A tyrosine sits in a short strand of the target, a TlpA family protein disulfide reductase from Membranihabitans, with a helix and several loops nearby. The binder set against this site is a nanobody (VHH) of 125 residues. All structures here are generated by a model, and every effect on binding is predicted from them rather than measured.

Target sequence: MKLLLGCILTVFMIGWSYGQSLPLHQIDLKGMKGERTTMDKILPEGKNVILSFWATWCGPCKKELDAIQEKYEAWQNKYNVELIAISTDNARTAGRVKAMVKQYKWPYAVYQDMEDQSKQIFNYESIPFTAVLDAQGNLVYTHIGYSNGDEKLLEKALAKLP

Starting nanobody: QVQLVETGGGLVQAGGSLRLSCAASGRSFSDYPIAWFRQAPGTEREFVALIIGGIITKYADSVKGRFVISRDNDKNMAYLQMNSLKSEDTAIYYCGAAKSVLLPDGDPDPDIDYWGQGTQVTVSS

The predicted pose of the binder on its target:
């Protein structure tokens, strides 16, 4: 009898299941003021999200974030989207993150995944890695790497959001 | 860069099974979403199945419940287990490594960076 009320409820949640794929609560993050949180808790309510996985030593990552910066306010207004930059710097390089964000004048929310938990959950090995979540938290776009102009592919994906 | 080689195709009787393999060489196979497409004569290449990491899988409606995509990143392999085969499954099957994937309400739209050469699957009635 313990069995299967949960299974029955799962069946009635079929309409919810295709929107739920990633266990974001398993990704521990540290904010720029040292606050501890998890990835599910940092998602802005009612907004689409660009997750940009980067590191201070990653040249292509910084080129991508700079390229997006030029369009970011327009994207926020047009696509109801926020970009959250997730540093993958380890403990040795994590101290450089805050200063670099200030130096580049990036307007993004920034958090640190110092333990590579996002690599396991999103299954990426290399950065830059970009993911888009819709306002319900569903994964709707992924992209590996960055070449000049790839932000146009990202914008095409944002344009397809409801 | 990634090079992909499909194996496991052949002639099979309707109702039978085949397992296709996609062997990858080169860097960072585990980074890539892997997709299977197929192309019958006179048609465009069509989406079959997609795996992102080891968790997220998507299938075309025509194969859902019959085909299973999987991967083994330690061996740089992806697989397509095809069960309950029908004559309309006859096609050249291609694996591809995607640099980006769009996941709309319908079939996924992977932007394939690297394609394999294809392997023929023929289902006799």
């Amino acid at each position: 009898m313990k069995l299967l009320l949960g299974c029955i409820l799962t069946v009635f949640m079929i309409g919810w299941s295709y929107g739920q794929s990633l266990p974001l609560h398993q990704i521990d993050l540290k904010g720029m003021k040292g606050e501890r949180t998890t990835m599910d808790k940092i998602l802005p309510e009612g907004k689409n999200v660009i997750l940009s996985f980067w590191a201070t030593w990653c040249g292509p990552c910084k080129k991508e974030l700079d390229a997006i910066q030029e369009k970011y306010e327009a994207w926020q207004n047009k696509y109801n989207v926020e970009l959250i930059a997730i540093s993958t710097d380890n403990a040795r390089t994590a101290g450089r993150v805050k200063a670099m964000v200030k130096q580049y004048k990036w307007p993004y929310a920034v958090y640190q995944d110092m333990e590579d938990q996002s690599k396991q959950i999103f299954n990426y090995e290399s950065i830059p890695f970009t993911a888009v979540l819709d306002a319900q938290g569903n994964l709707v776009y992924t992209h590996i790497g960055y070449s000049n102009g790839d932000e146009k592919l990202l914008e095409k994906a944002l344009a397809k959001l409801p | 860069q990634v090079q992909l080689v499909e194996t496991g195709g052949g002639l099979v009787q309707a109702g039978g099974s085949l397992r296709l393999s996609c062997a990858a060489s080169g860097r960072s196979f585990s980074d890539y979403p892997i997709a299977w497409f197929r192309q019958a004569p006179g048609t465009e290449r069509e989406f079959v199945a997609l795996i992102i990491g080891g968790i997220i899988t998507k299938y075309a409606d025509s194969v859902k419940g019959r085909f299973v995509i999987s991967r083994d990143n330690d061996k740089n392999m992806a697989y397509l287990q095809m069960n309950s085969l029908k004559s309309e499954d006859t096609a050249i099957y291609y694996c591809g490594a995607a640099k980006s994937v769009l996941l709309p309400d319908g079939d996924p739209d992977p932007d394939i960076d690297y394609w394999g050469q294809g392997t023929q699957v023929t289902v006799s009635s």

Numbering runs sequentially along each chain and follows no antibody scheme. The tyrosine is the target's Y141, in the strand from V140 to I144. The starting binder lays CDR3 along this strand, with backbone hydrogen bonds from K99, V101 and L103 to the target's I144, T142 and V140, respectively. Binder S100 lies against target Y141 and H143, and binder L102 reaches the helix at A157 and K160. CDR1 meets the target's N123, E125, S126 and I144, while I56 in CDR2 touches target L22. Each design is made from the running best and compared with it.

## Design 1: S28→Q/V101→S

Predicted binding is much weaker with S28→Q/V101→S. Binder S28, in CDR1, only grazes target S126, whereas V101 pairs its backbone with T142. The model cannot place the variant reliably, so there are no new contacts to read. Serine favors a strand less than valine does and may loosen the pairing, but the two changes cannot be separated. The starting sequence remains the running best.

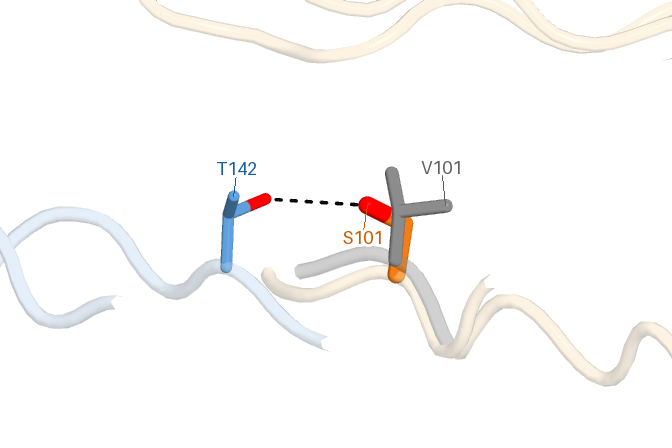
V101→S beside target T142, with the old side chain in gray, the new one in orange and target residues in blue. Here and below, any dashes link polar atoms that lie close in one sampled model; the text follows the consensus of the predictions, so the two can differ.

## Design 2: I55→T/L103→E

The pair I55→T/L103→E is predicted to be deleterious. I55 in CDR2 has marginal contact with target I121, while L103 rests against target L139 and V140 and bonds to the V140 backbone. No dependable bound arrangement emerges for the variant. A carboxylate would be a poor match for those two aliphatic residues, although the threonine may contribute too. Neither change is kept.

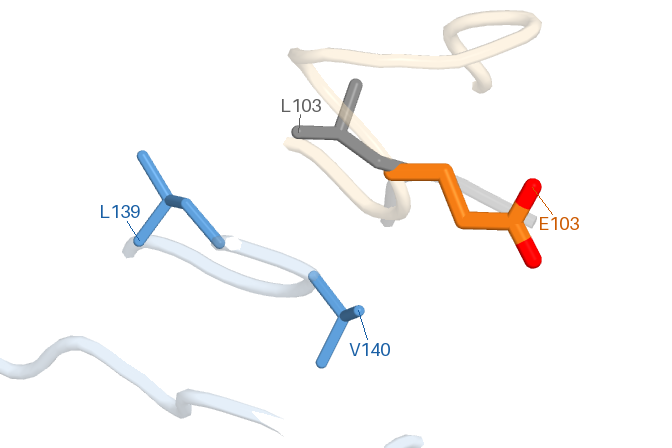
L103→E with target L139 and V140.

## Design 3: I56→R/D109→A

With I56→R/D109→A, computed binding goes down. The changes remove an isoleucine that touches target L22 and a CDR3 aspartate that just reaches target K160. Both make the binder more positive, and the second may give up a weak attraction to the lysine. The variant's placement is too uncertain to show which matters, and both are dropped.

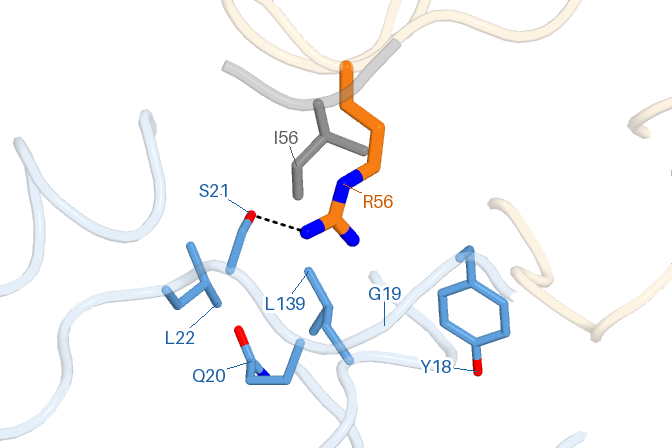
I56→R near target Y18, G19, Q20, S21, L22 and L139.

## Design 4: V101→P

V101→P is predicted to diminish binding sharply. The valine sits in the middle of the paired CDR3 segment, hydrogen bonded to the backbone of target T142. Proline has no amide hydrogen to donate, and its ring restricts the backbone, so it probably disrupts the pairing. The model finds no convincing way to dock the variant, and valine stays.

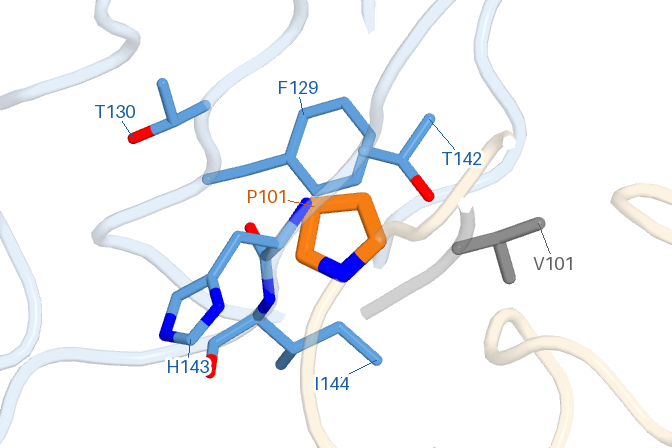
V101→P laid onto the earlier design's pose, with target F129, T130, T142, H143 and I144.

## Design 5: L103→P

L103→P makes the nanobody far less likely to bind, by the model. Leucine here supplies both a backbone bond to target V140 and nonpolar contact with L139 and V140. Proline could compromise both, by constraining the main chain and shortening the side chain's reach. That is an inference, since the variant has no reliable modelled position. The running best is unchanged.

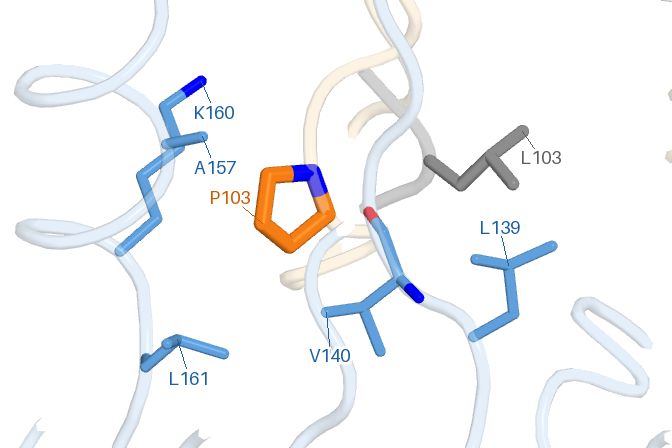
L103→P with target L139, V140, A157, K160 and L161.

## Design 6: I56→V/S100→D

Computed binding falls steeply for I56→V/S100→D. Valine trims the side chain that touches target L22, and aspartate puts a charge where the small, neutral S100 fits against target Y141 and H143. Burying that charge could be costly, but the complex is not modelled with confidence and neither change is tested alone. The starting sequence stands.

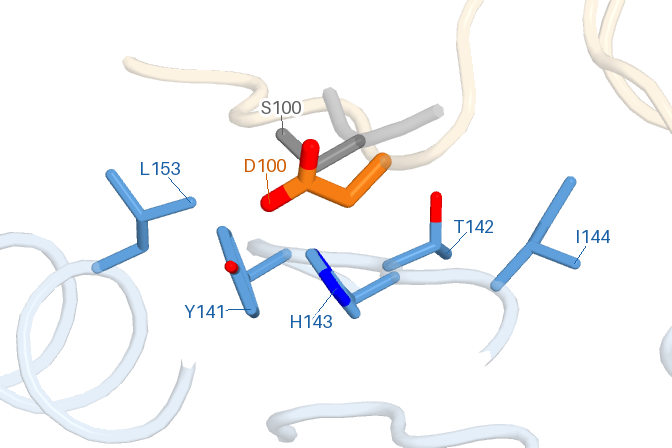
S100→D laid onto the earlier design's pose, with target Y141, T142, H143, I144 and L153.

## Design 7: G53→L

G53→L is predicted to boost binding. The CDR2 glycine has no side chain and only skims target N123. Leucine reaches the target's L22, F122 and L139, and neighboring binder I52 gains contact with T142. The likely benefit is that a nonpolar side chain now covers a hydrophobic patch beside the strand. This design becomes the running best.

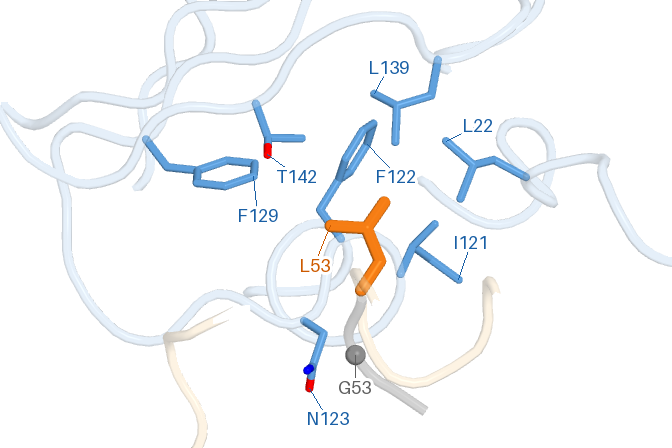
G53→L among target L22, I121, F122, N123, F129, L139 and T142.

## Design 8: V101→T

Predicted binding is weaker after V101→T. Threonine has nearly the shape of valine and keeps the backbone hydrogen bond to target T142, so the contacts do not explain the loss. Exchanging a methyl for a hydroxyl may be unfavorable in a partly enclosed spot, which would also fit the earlier serine variant. Valine is retained.

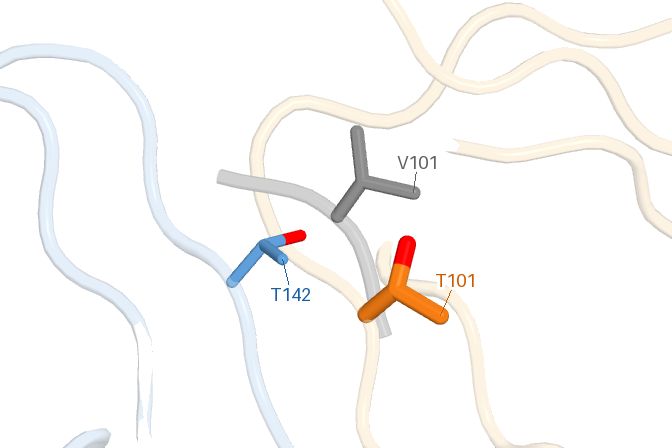
V101→T beside target T142.

## Design 9: V101→T/L102→F

Together, V101→T/L102→F are predicted to diminish binding. T101 again holds the backbone bond to target T142. Where L102 meets the target helix at A157 and K160, phenylalanine also reaches Y141 and K156. The threonine is already unfavorable in the model by itself, so this result says little against the larger ring. The running best still carries only G53→L.

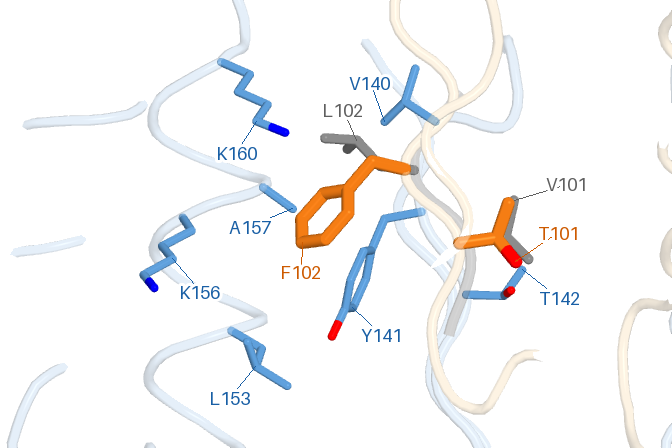
V101→T/L102→F with target V140, Y141, T142, L153, K156, A157 and K160.

## Design 10: I56→R/L103→F

The nanobody with I56→R/L103→F is more likely to bind, by the model. Position 56 trades faint contact with target L22 and L139 for contact with Y18. F103 keeps the leucine's contacts and its backbone bond to V140, and extends over target Y141 and T142.

The binder also settles differently. Its S100 gains hydrogen bonds to target Y141 and H143, its L53 moves from L22 and F122 to N123, and its I52 leaves T142. Wider coverage of the strand is a plausible source of the gain, but neither change is isolated. Both enter the running best, including the arginine that fared poorly alongside D109→A.

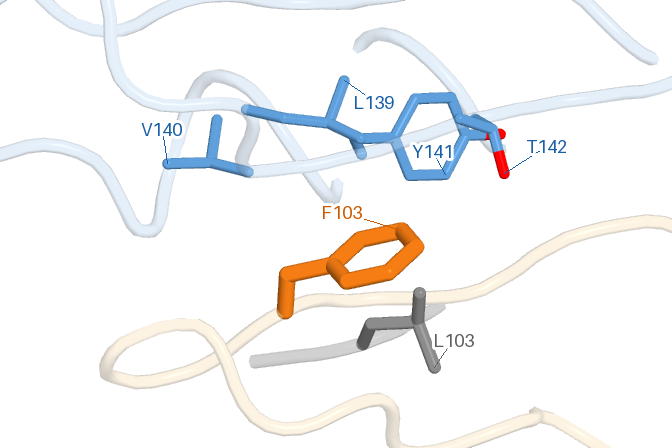
L103→F with target L139, V140, Y141 and T142.

## Design 11: I55→D/D105→W

I55→D/D105→W lowers computed binding. Binder I55 is in slight contact with target N123, and aspartate loses even that. In CDR3, D105 has no consistent partner, while tryptophan finds target I14, near the N terminus. Any value in that contact seems outweighed, perhaps by the new charge in CDR2 or by a mostly exposed indole. Both changes are discarded.

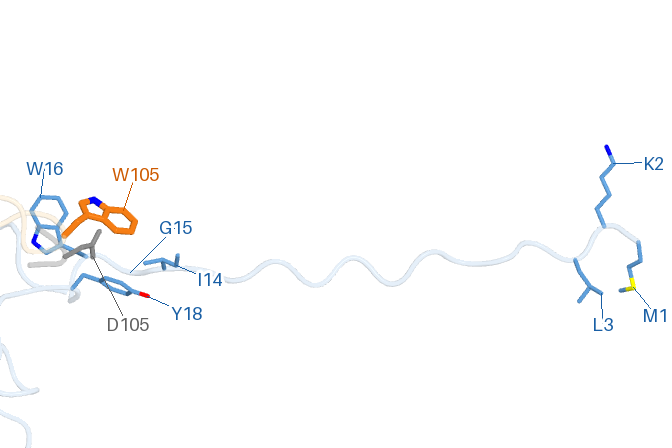
D105→W near target M1, K2, L3, I14, G15, W16 and Y18.

## Design 12: D105→E

D105→E is predicted to be neutral. Neither acid makes a lasting contact with the target, so adding a methylene while keeping the charge has little to act on. The running best keeps aspartate.

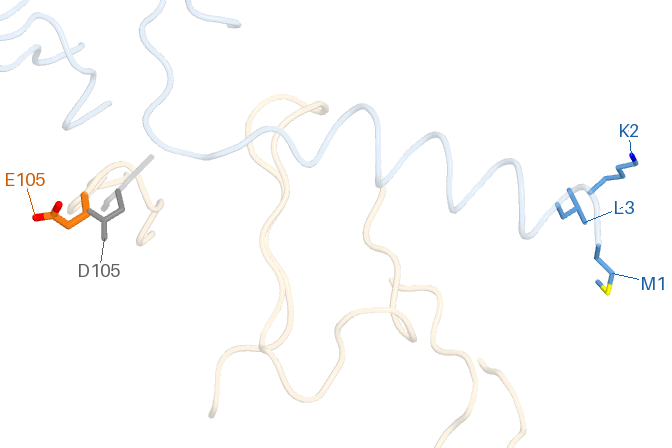
D105→E near target M1, K2 and L3.

## Design 13: K99→V

Replacing the lysine, K99→V, is predicted to be deleterious. In the running best, K99 lies along target H143, bonds to the I144 backbone and forms a salt bridge with D150. Valine preserves the first two interactions but cannot make the salt bridge, and binder S100 loses its hydrogen bonds to Y141 and H143. New contacts from binder Y32 to target I144 and from R56 to Q20 apparently do not compensate. The position seems to need a long, positive side chain, and lysine stays.

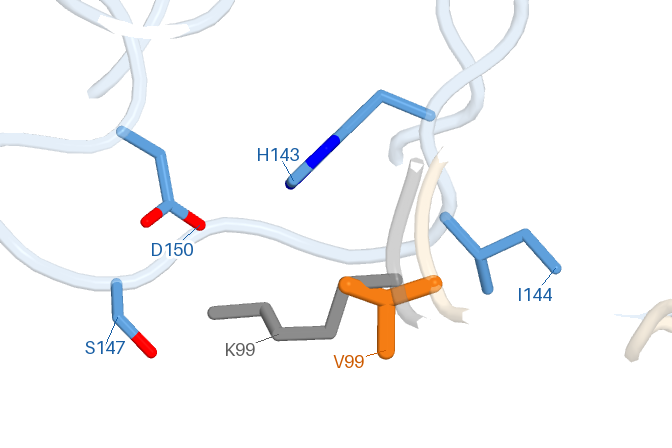
K99→V with target H143, I144, S147 and D150.

## Design 14: L102→F

On its own, L102→F gives stronger predicted binding. Leucine at this stage touches target Y141 and K160, and phenylalanine holds both while adding A157. The ring probably fills the space between strand and helix more completely. This supports reading design 9 as a cost of threonine, although the surrounding sequence now differs. F102 is carried forward.

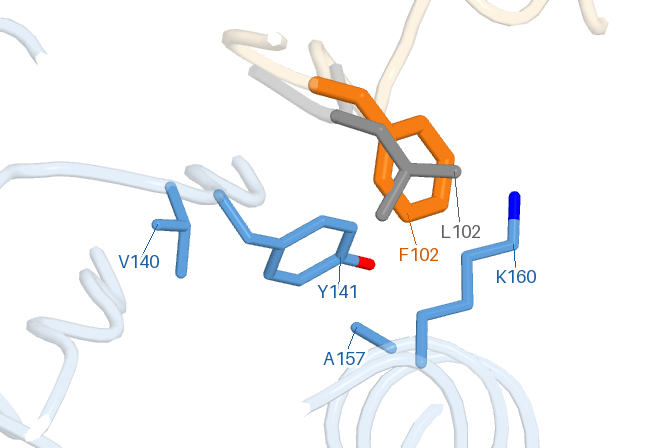
L102→F with target V140, Y141, A157 and K160.

## Design 15: G54→R/K99→R

Computed binding goes up with G54→R/K99→R. In CDR2, G54 has no regular contact, and arginine only brushes target E125. R99 reproduces the lysine's contact with H143, backbone bond to I144 and salt bridge to D150. A guanidinium may engage D150 better, or the added positive charge near E125 may help, but the nearly unchanged contacts do not settle it. Both arginines join the running best.

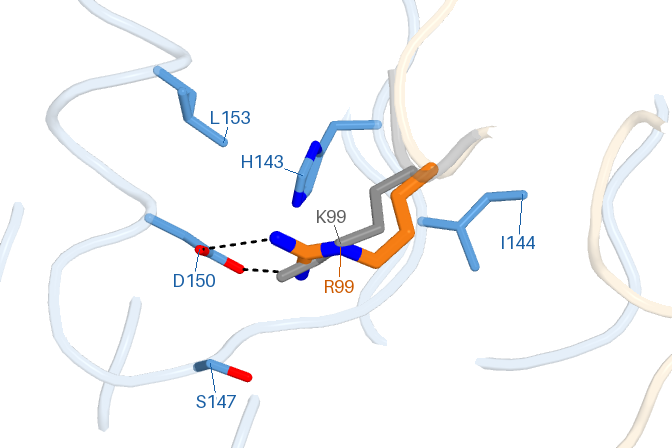
K99→R with target H143, I144, S147, D150 and L153.

## Design 16: G106→E

G106→E is predicted to be strongly deleterious. The CDR3 glycine lightly touches target Y18 and G19, whereas glutamate finds no stable partner. The binder repositions, with S30 and D31 gaining hydrogen bonds to target E125 and S100 losing its bond to H143. Glycine may permit a loop conformation that glutamate resists, since the lost contacts alone seem small for such a drop. G106 is kept.

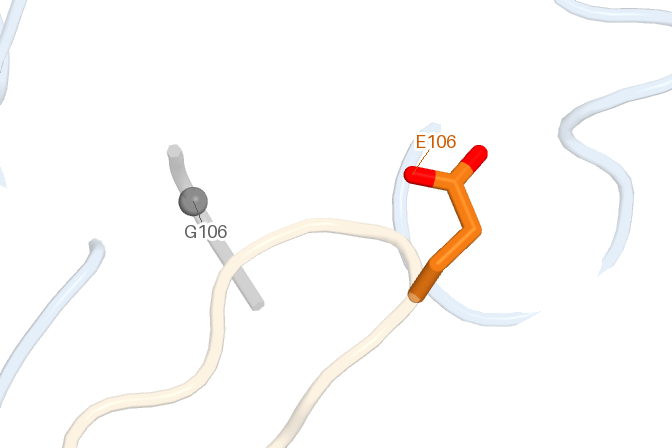
G106→E with the old binder laid onto the new pose and no target residue close enough to draw.

## Design 17: R56→W

Predicted binding is far weaker with R56→W. The arginine by now only grazes target N123, while tryptophan lodges against W16, L22 and L139. The binder moves, bringing F102 to target L161 and D31 to I144, but also putting D31 close to the like-charged E125. The bulky ring may pull the nanobody into a poorer orientation despite the extra nonpolar contact. Arginine remains.

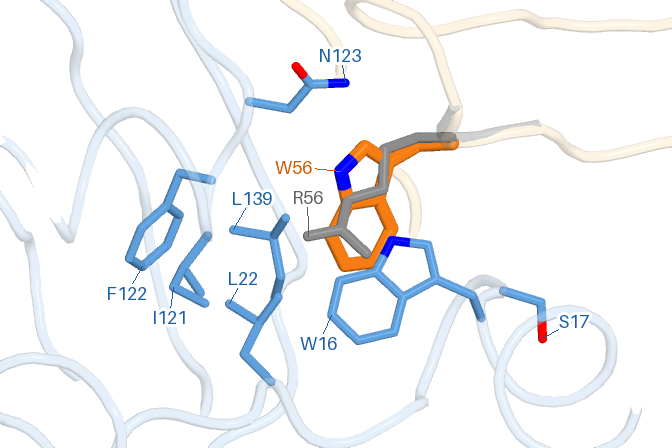
R56→W with the old binder laid onto the new pose, near target W16, S17, L22, I121, F122, N123 and L139.

## The resulting nanobody

The overall best is design 15, carrying G53→L/G54→R/I56→R/K99→R/L102→F/L103→F. Its predicted binding is much stronger than that of the start, and its interface is modelled with confidence.

Final sequence: QVQLVETGGGLVQAGGSLRLSCAASGRSFSDYPIAWFRQAPGTEREFVALIILRIRTKYADSVKGRFVISRDNDKNMAYLQMNSLKSEDTAIYYCGAARSVFFPDGDPDPDIDYWGQGTQVTVSS

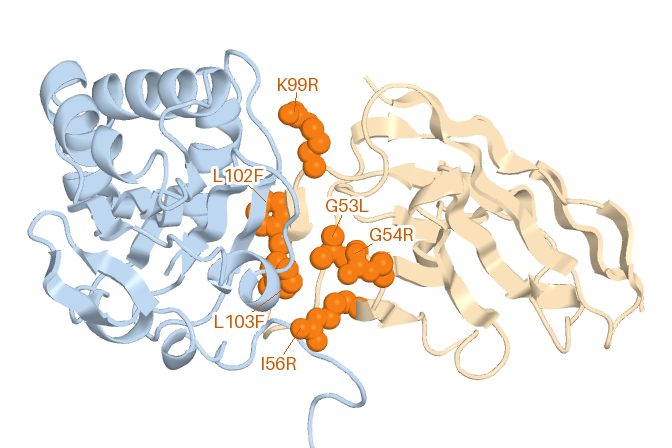
The whole final complex, with the target in pale blue, the binder in pale orange and the side chains that differ from the start as orange spheres.

## What this target wants

The predictions favor a CDR3 that pairs with the target strand, through backbone bonds from binder positions 99, 101 and 103 to I144, T142 and V140. They favor a long, positive side chain at 99 to reach D150, a small hydroxyl at 100 to bond with Y141 and H143, and valine at 101. Phenylalanine at 102 spans target Y141, A157 and K160. Phenylalanine at 103 covers L139 through T142, though its predicted benefit is seen only together with R56.

Around this core, the model prefers leucine to glycine at binder position 53, which ends up against target N123. CDR1 completes the interface, with D31 bonded to target S126 and Y32 and P33 against I144. The arginines at 54 and 56 are peripheral, and their individual value is unresolved.

The predictions argue against proline at 101 or 103, a polar residue at 101, removing the charge at 99, glutamate in place of G106 and tryptophan at 56. Acids at 100 and 103 also look unfavorable, though each is tried only with a second change. Added bulk is favored where it fills space along the strand and helix, while extra contact toward the target's N terminus is no assurance of better predicted binding.